Tuning an antibody Fv against a DUF1801 protein

The target, a DUF1801 domain-containing protein from a Chloroflexota bacterium: MAAEEISLAQHLKQIPAKVRPTFQAARATVRAAAPAAREIVCAGGPPRSKTYMWKIVRYAVGGANVAGIGVFPTYATLFFYRGRELDDGSGLLEGGGKEMRFIRLRTPADVERPAVKRLLRKGFQLGRPAKDR

The starting antibody Fv: VH: EVQLQESGPSLVKPSQTLSLTCSVTGDSIEDDRWSWIRKFPGNKLEYMGYILNTGYTRYHPSLKSRISITRDTSKNQYYLQLNSVTTEDTATYYCASEISMVWGAGTTVTVSS VL: DIVLTQSPATLSVTPGDSVSLSCRASQSVYEFLHWYQQKSHESPRLLIKYATESVSGIPSRFSGSGSGTDFTLSINSVETEDFGMYFCQQTYETLYTFGGGTKLEIK

Predicted starting complex, target first:
């Protein structure tokens, strides 16, 4: 099926301007940490409720989702599909769901915190096939 | 595959502004930290700062009053401007991509009367 | 700023020798330490990323070890093309910093 696919450029136009630099910084940081991960643009536009995360992109290794970047009206998030299994150590991970955890990112500088870089590396190591760990 | 190439004058007089261009080829410019780094005659390296495609910049505090990094996405280029140079700014200047960890070949700039 | 101290400043060896280059960080950078080679008039070439990870296209005689504050680049059986400058870079804190370098030269 050659269905229309939402491009990252289309999503970027709808991300609030004040959040967009933080989203772009997060994307650069994830791609630097995991250059081999497949970047997949999420379907769907902004949710009607401001309390729901708008998921923008996700990152997969070996067919398994590892992480993604989402936005709220005033901040971005970096989320981890198996976040409950991550050794946070830093206290940055939030969320009460069964598996997913996320980090709030309010500025590009928040993305640059060393603890964020460490969690990214751990998340992608967890996502590798067990043989490759 | 990204490739980077620096260009600009090789000689600048003290108190003038040093202006350099980084041309990016081999791939479309994507969100990255597009950096400037310089190497002094003693082989000391200094990370000067970066720009995101959104125009957001971050600079080394020692350079903050004199440095400007800008970009022109339609040309796949980004730029360094360093004001009020002195002989202490004599260095080889590199542009670099954080994601690819690739550097340009460098351009040597001498600040001299 | 995180200070990276490399030693020795110069290492004079004969081709075929095995050598170790040291990089010490002023605070833990965990695994966020990378090694580069730079020959005269060339761009820096990435040798080892994240302290220990190999880089595609780099000869296997190059290896990295360490974590935290103490890091080592090892060159097993130095070849003539290996002479040049070697430096470490930390990317734990943005506004990255670099070591002062080790010059590997022929004895």
């Amino acid at each position: 099926m050659a269905a229309e696919e939402i491009s990252l450029a289309q999503h970027l136009k709808q991300i609030p301007a004040k959040v967009r630099p933080t989203f772009q910084a997060a994307r650069a940081t994830v791609r630097a940490a995991a250059p081999a991960a497949r970047e997949i643009v999420c379907a769907g536009g902004p949710p009607r409720s401001k309390t729901y995360m708008w998921k923008i992109v996700r990152y997969a290794v070996g067919g398994a989702n590892v992480a993604g970047i989402g936005v709220f009206p005033t901040y971005a998030t970096l989320f981890f599909y198996r976040g409950r299994e991550l050794d946070d150590g830093s206290g940055l991970l939030e969320g009460g769901g069964k598996e997913m955890r996320f980090i709030r990112l309010r500025t590009p500088a928040d993305v640059e915190r060393p603890a964020v870089k460490r969690l990214l590396r751990k998340g992608f190591q967890l996502g590798r096939p067990a043989k490759d760990r | 595959e990204v490739q980077l190439q620096e260009s600009g004058p090789s000689l600048v007089k003290p108190s003038q502004t040093l202006s350099l261009t980084c041309s990016v080829t081999g791939d479309s410019i994507e969100d990255d930290r597009w950096s400037w780094i310089r190497k002094f005659p003693g082989n000391k390296l200094e990370y000067m700062g970066y720009i995101l495609n959104t125009g957001y910049t971050r600079y080394h505090p020692s350079l903050k009053s004199r440095i400007s990094i800008t970009r022109d996405t339609s040309k796949n280029q980004y730029y360094l401007q360093l004001n009020s140079v002195t002989t202490e700014d004599t260095a080889t200047y590199y542009c670099a991509s954080e994601i690819s960890m690739v550097w340009g070949a460098g351009t040597t700039v001498t600040v001299s009367s | 700023d995180i200070v990276l101290t490399q030693s020795p400043a110069t290492l004079s060896v004969t081709p075929g020798d095995s050598v170790s280059l040291s990089c010490r960080a002023s605070q833990s950078v965990y695994e966020f330490l990378h090694w580069y080679q730079q020959k005269s008039h060339e761009s820096p070439r990435l040798l080892i990323k994240y302290a220990t990870e190999s880089v595609s296209g780099i000869p296997s005689r190059f290896s990295g070890s360490g974590s935290g504050t103490d890091f080592t680049l090892s060159i097993n059986s130095v070849e003539t093309e290996d002479f040049g400058m070697y430096f470490c870079q930390q990317t734990y804190e943005t506004l990255y910093t670099f070591g002062g370098g080790t010059k590997l030269e022929i004895k």

The site is mostly helical and has two parts. One runs from R20 to P35, mixing alanines and prolines with Q24, T29 and several arginines. The other runs from P108 to R121, where the acidic E112 lies near the basic K117, R118 and R121. The heavy chain covers the first part and reaches P108 and E112, while the light chain mainly faces the basic cluster.

Antibody residues are marked heavy or light and numbered sequentially along each chain; residues without a chain label belong to the target. Each step makes one substitution in the template, meaning the best design so far. All structures and binding effects here come from computation, not measurement.

Step 1. With heavy D32E applied, predicted binding to the target is sharply reduced. The original aspartate, in CDR-H1, only grazes A28, and with glutamate the model finds no reliable pose. So slight a contact does not explain the loss. The aspartate may help shape the loop in a way that a side chain one methylene longer cannot. The starting design remains the template.

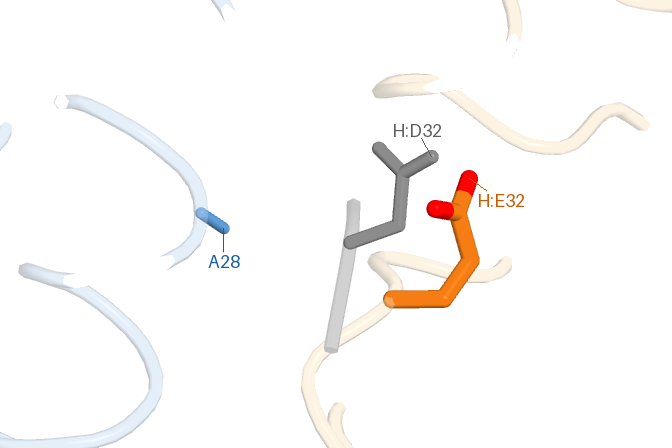
Heavy D32E beside target A28, with the old side chain in gray, the new one in orange and target residues in blue. The close-ups each come from a single predicted structure, whose polar contacts are dashed; a bond that most other predictions lack is treated as absent in the text.

Step 2. Heavy Y56I is expected to lower affinity greatly. This CDR-H2 tyrosine rests against P108, a familiar pairing in which a flat aromatic ring covers a proline ring. Isoleucine is hydrophobic too, but it is shorter and has no such face, which may be why the variant cannot be placed on the target with confidence. The tyrosine stays.

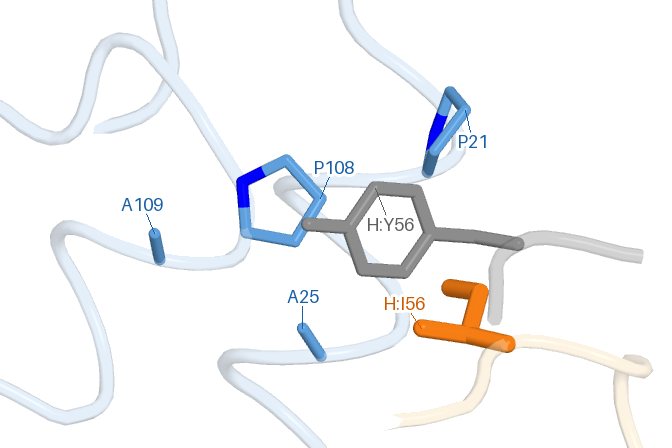
Heavy Y56I with target P21, A25, P108 and A109.

Step 3. In the light E93G variant, predicted recognition of the target is poorer than in the template. The CDR-L3 glutamate makes only glancing contact with P114 and K117. Glycine adds a backbone hydrogen bond to K117, and heavy D31 gains one to R31, but light T94 loses its hydrogen bond to K117. Glycine may loosen the loop, and it also removes a negative charge near a basic patch. Either could outweigh the new bonds, and the substitution is dropped.

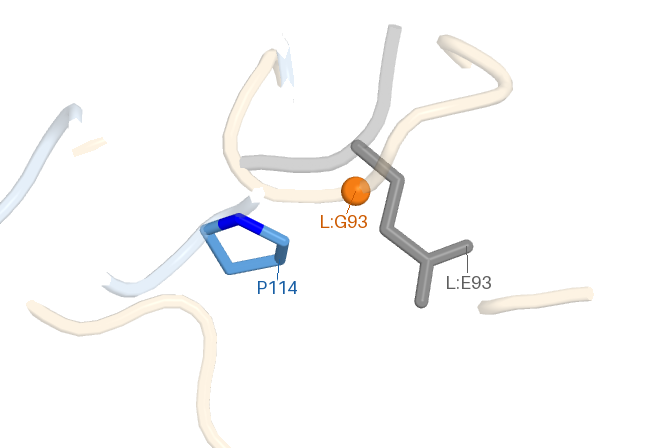
Light E93G next to target P114.

Step 4. If the binder undergoes light F32L, the complex is predicted to form far less readily. This CDR-L1 phenylalanine lies against K117, R118 and R121 at once. An aromatic ring suits such company, since it can cover the long aliphatic stems of these side chains and interact favorably with their positive charges. Leucine offers less surface and no ring, a likely reason that no dependable pose emerges. The template is unchanged.

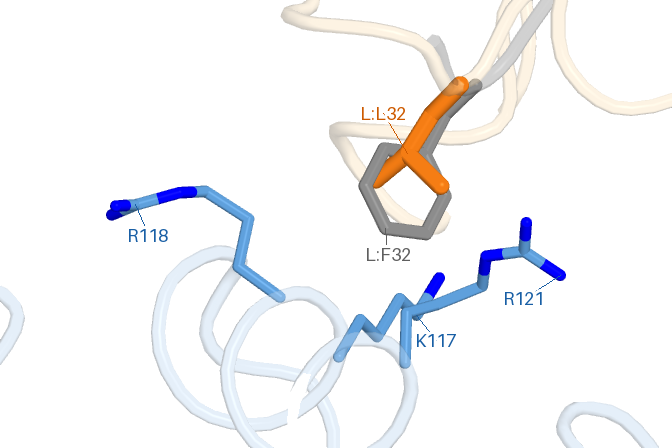
Light F32L with target K117, R118 and R121.

Step 5. With heavy I99V applied, modelled binding is enhanced. The isoleucine in CDR-H3 contacts R31 and A32. Valine, one carbon smaller, keeps both and adds A28. Over in CDR-H1, heavy E30 gains a salt bridge to R27 and heavy D31 a backbone hydrogen bond to R31. The smaller side chain seems to let the heavy chain settle more snugly against this alanine-rich helix. Heavy I99V is carried forward in the new template.

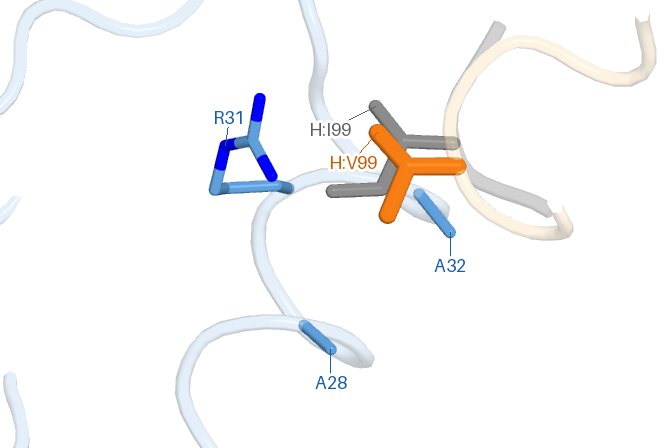
Heavy I99V with target A28, R31 and A32.

Step 6. Light E31D is expected to leave affinity about where it is. Glutamate and aspartate both form a salt bridge from this CDR-L1 position to R121, perhaps because the long, flexible arginine can make up the difference in reach. Light Y92 also picks up a hydrogen bond to R118, with no clear overall benefit. The template keeps its glutamate.

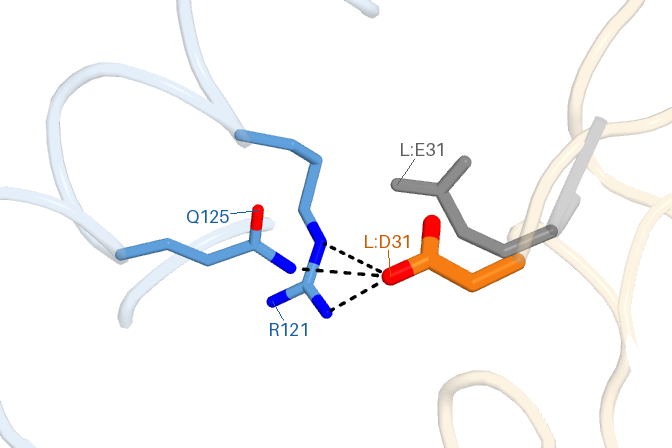
Light E31D near target R121 and Q125.

Step 7. In the heavy D31R variant, computed recognition is much poorer than in the template. The aspartate is a hub in CDR-H1: it sits against Q24 and R27, hydrogen-bonds to Q24, forms a salt bridge with R27 and makes a backbone hydrogen bond to R31. Arginine manages only a brush with R31. Heavy E30 also loses its contacts with R27 and R31, and light Y92 loses a backbone hydrogen bond to K117. A bulky positive side chain is probably repelled by the two target arginines, unsettling the wider interface. The aspartate is retained.

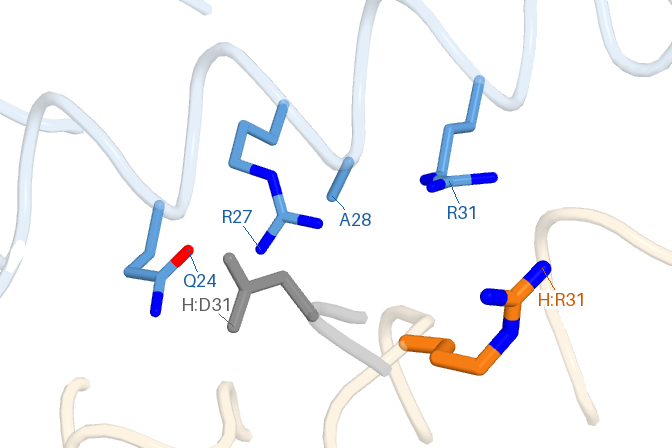
Heavy D31R with target Q24, R27, A28 and R31.

Step 8. If the binder undergoes light Y30F, the complex is predicted to form about as readily as before. The substitution removes only the hydroxyl from this CDR-L1 side chain, and either ring leans on R118. That suggests the ring provides most of what the position contributes. With nothing gained, the template stays as it is.

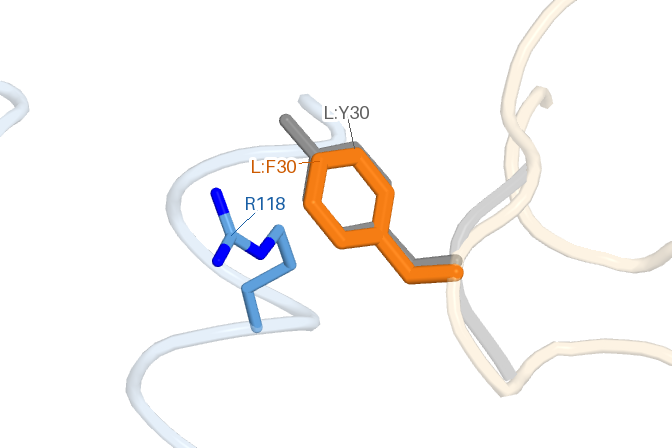
Light Y30F beside target R118.

Step 9. With light Y92F applied, predicted binding is essentially maintained. Phenylalanine reproduces the contacts of this CDR-L3 tyrosine, nestling against P114 and R118 and keeping the backbone hydrogen bond to K117. None of these requires a hydroxyl, which fits the neutral result. The substitution is not adopted.

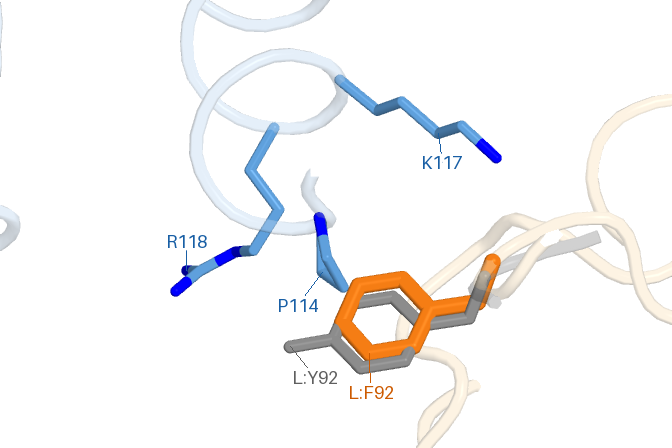
Light Y92F with target P114, K117 and R118.

Step 10. Heavy N53T is expected to leave affinity roughly intact. The CDR-H2 asparagine only skims Q24, and threonine makes no consistent contact with the target. There appears to be little to lose by exchanging these small polar residues at the fringe of the interface. The template keeps asparagine.

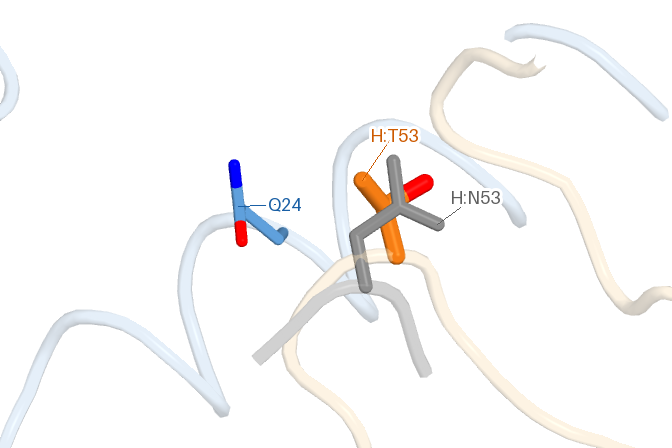
Heavy N53T near target Q24.

Step 11. In the light T94H variant, modelled recognition falls below that of the template. This CDR-L3 threonine fits against E112 and hydrogen-bonds to K117. Histidine hardly reaches E112 and loses the bond. The backbone bond from light Y92 to K117 goes as well, along with the contact between heavy E30 and R31. The larger ring probably cannot take the place of a compact hydroxyl group here. Step 3 lost the same bond between light T94 and K117 and also fared worse, hinting that it matters. Threonine stays.

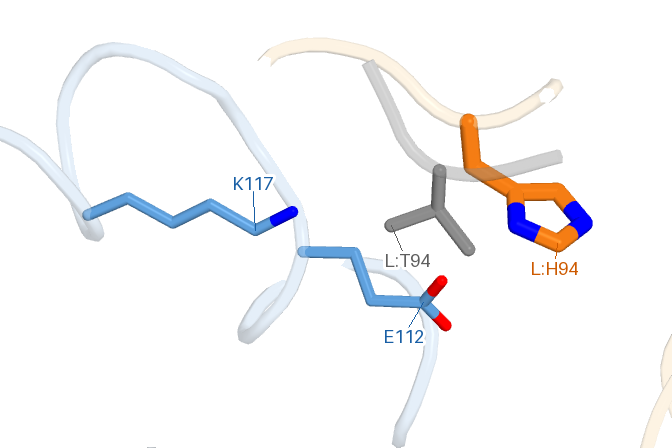
Light T94H with target E112 and K117.

Step 12. If the binder undergoes heavy T54V, the complex is predicted to form more readily. Valine has nearly the shape of this CDR-H2 threonine, with a methyl in place of the hydroxyl. It preserves the packing against P21 and Q24 and the backbone hydrogen bond to Q24, while heavy Y56 gains contact with P21. A fully nonpolar side chain plausibly suits the proline better and avoids the cost of partly burying a hydroxyl. The template now carries heavy T54V + I99V.

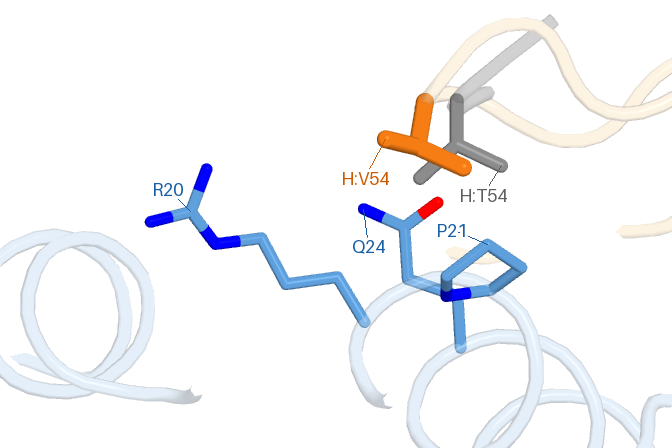
Heavy T54V with target R20, P21 and Q24.

Step 13. With heavy V99L applied, computed binding drops steeply. Valine touches A28 and R31 in the current template, whereas leucine keeps only R31. Heavy E30 loses its salt bridge to R27 and its contact with R31, and heavy D31 loses its backbone bond to R31, undoing gains from step 5. Leucine is the same size as the original isoleucine but branches farther from the backbone, so shape probably matters alongside bulk. It may hold the helix away from CDR-H1. Valine is kept.

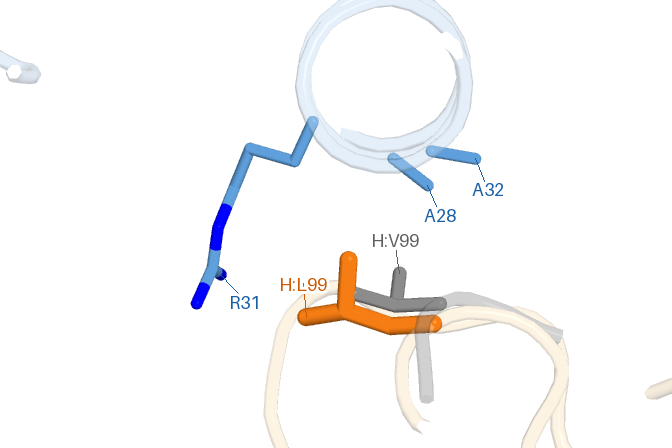
Heavy V99L with target A28, R31 and A32.

Step 14. Heavy Y56R is expected to weaken affinity severely. The tyrosine now spans two prolines, P21 and P108, one from each part of the site. Arginine has the length but is flexible and charged, and the model yields no trustworthy pose for it. Since isoleucine also fared badly here, neither reach nor hydrophobicity alone seems enough, and the aromatic ring is the likely requirement. The substitution is discarded.

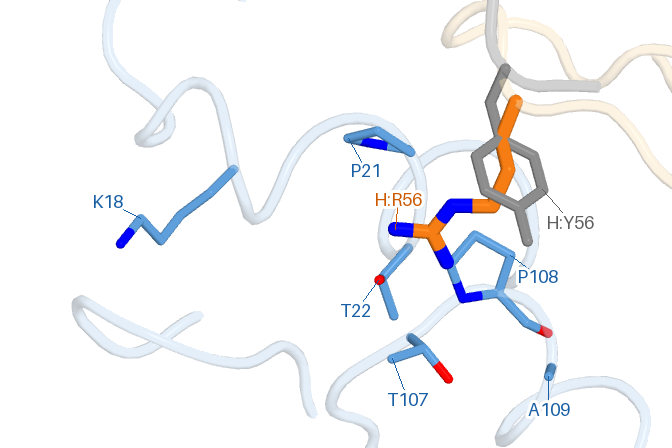
Heavy Y56R, laid onto the template's pose, with target K18, P21, T22, T107, P108 and A109.

The best design overall is the one from step 12, heavy T54V + I99V. It is predicted to bind far better than the starting Fv, and its interface is modelled with confidence.

Its sequences: VH: EVQLQESGPSLVKPSQTLSLTCSVTGDSIEDDRWSWIRKFPGNKLEYMGYILNVGYTRYHPSLKSRISITRDTSKNQYYLQLNSVTTEDTATYYCASEVSMVWGAGTTVTVSS VL: DIVLTQSPATLSVTPGDSVSLSCRASQSVYEFLHWYQQKSHESPRLLIKYATESVSGIPSRFSGSGSGTDFTLSINSVETEDFGMYFCQQTYETLYTFGGGTKLEIK

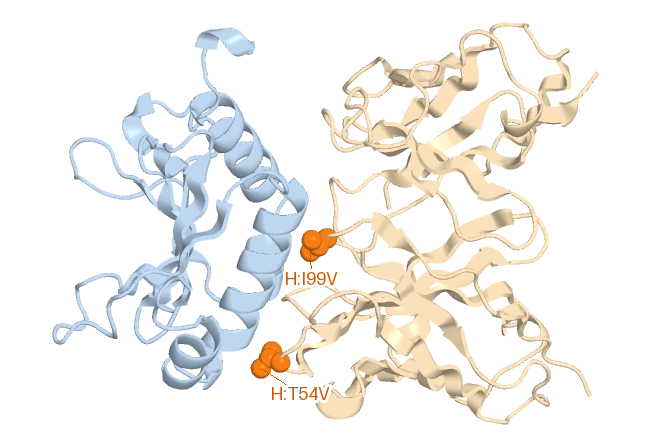
The final complex, with the target in pale blue, the binder in pale orange and the side chains that differ from the start as orange spheres.

So what does this target want? Along the first part of the site, the predictions favor small, branched, nonpolar side chains: valine at heavy 54 against P21, and at heavy 99 against A28 and R31. They favor aromatic rings at heavy 56, across P21 and P108, and at light 32, against K117, R118 and R121. Tyrosine and phenylalanine do about equally well at light 30 and 92.

Charges should be complementary. Heavy E30 and D31 pair with R27, while light E53 and either acid at light 31 pair with R121. Heavy R33, Y50 and R58 hold E112 in the models, though no step varies them. Light 94 favors the compact threonine that bonds to K117.

The predictions argue against a positive charge at heavy 31, leucine at heavy 99, histidine at light 94, and giving up the ring at heavy 56 or light 32. They also favor leaving heavy D32 and light E93 in place, even though both make little contact with the target.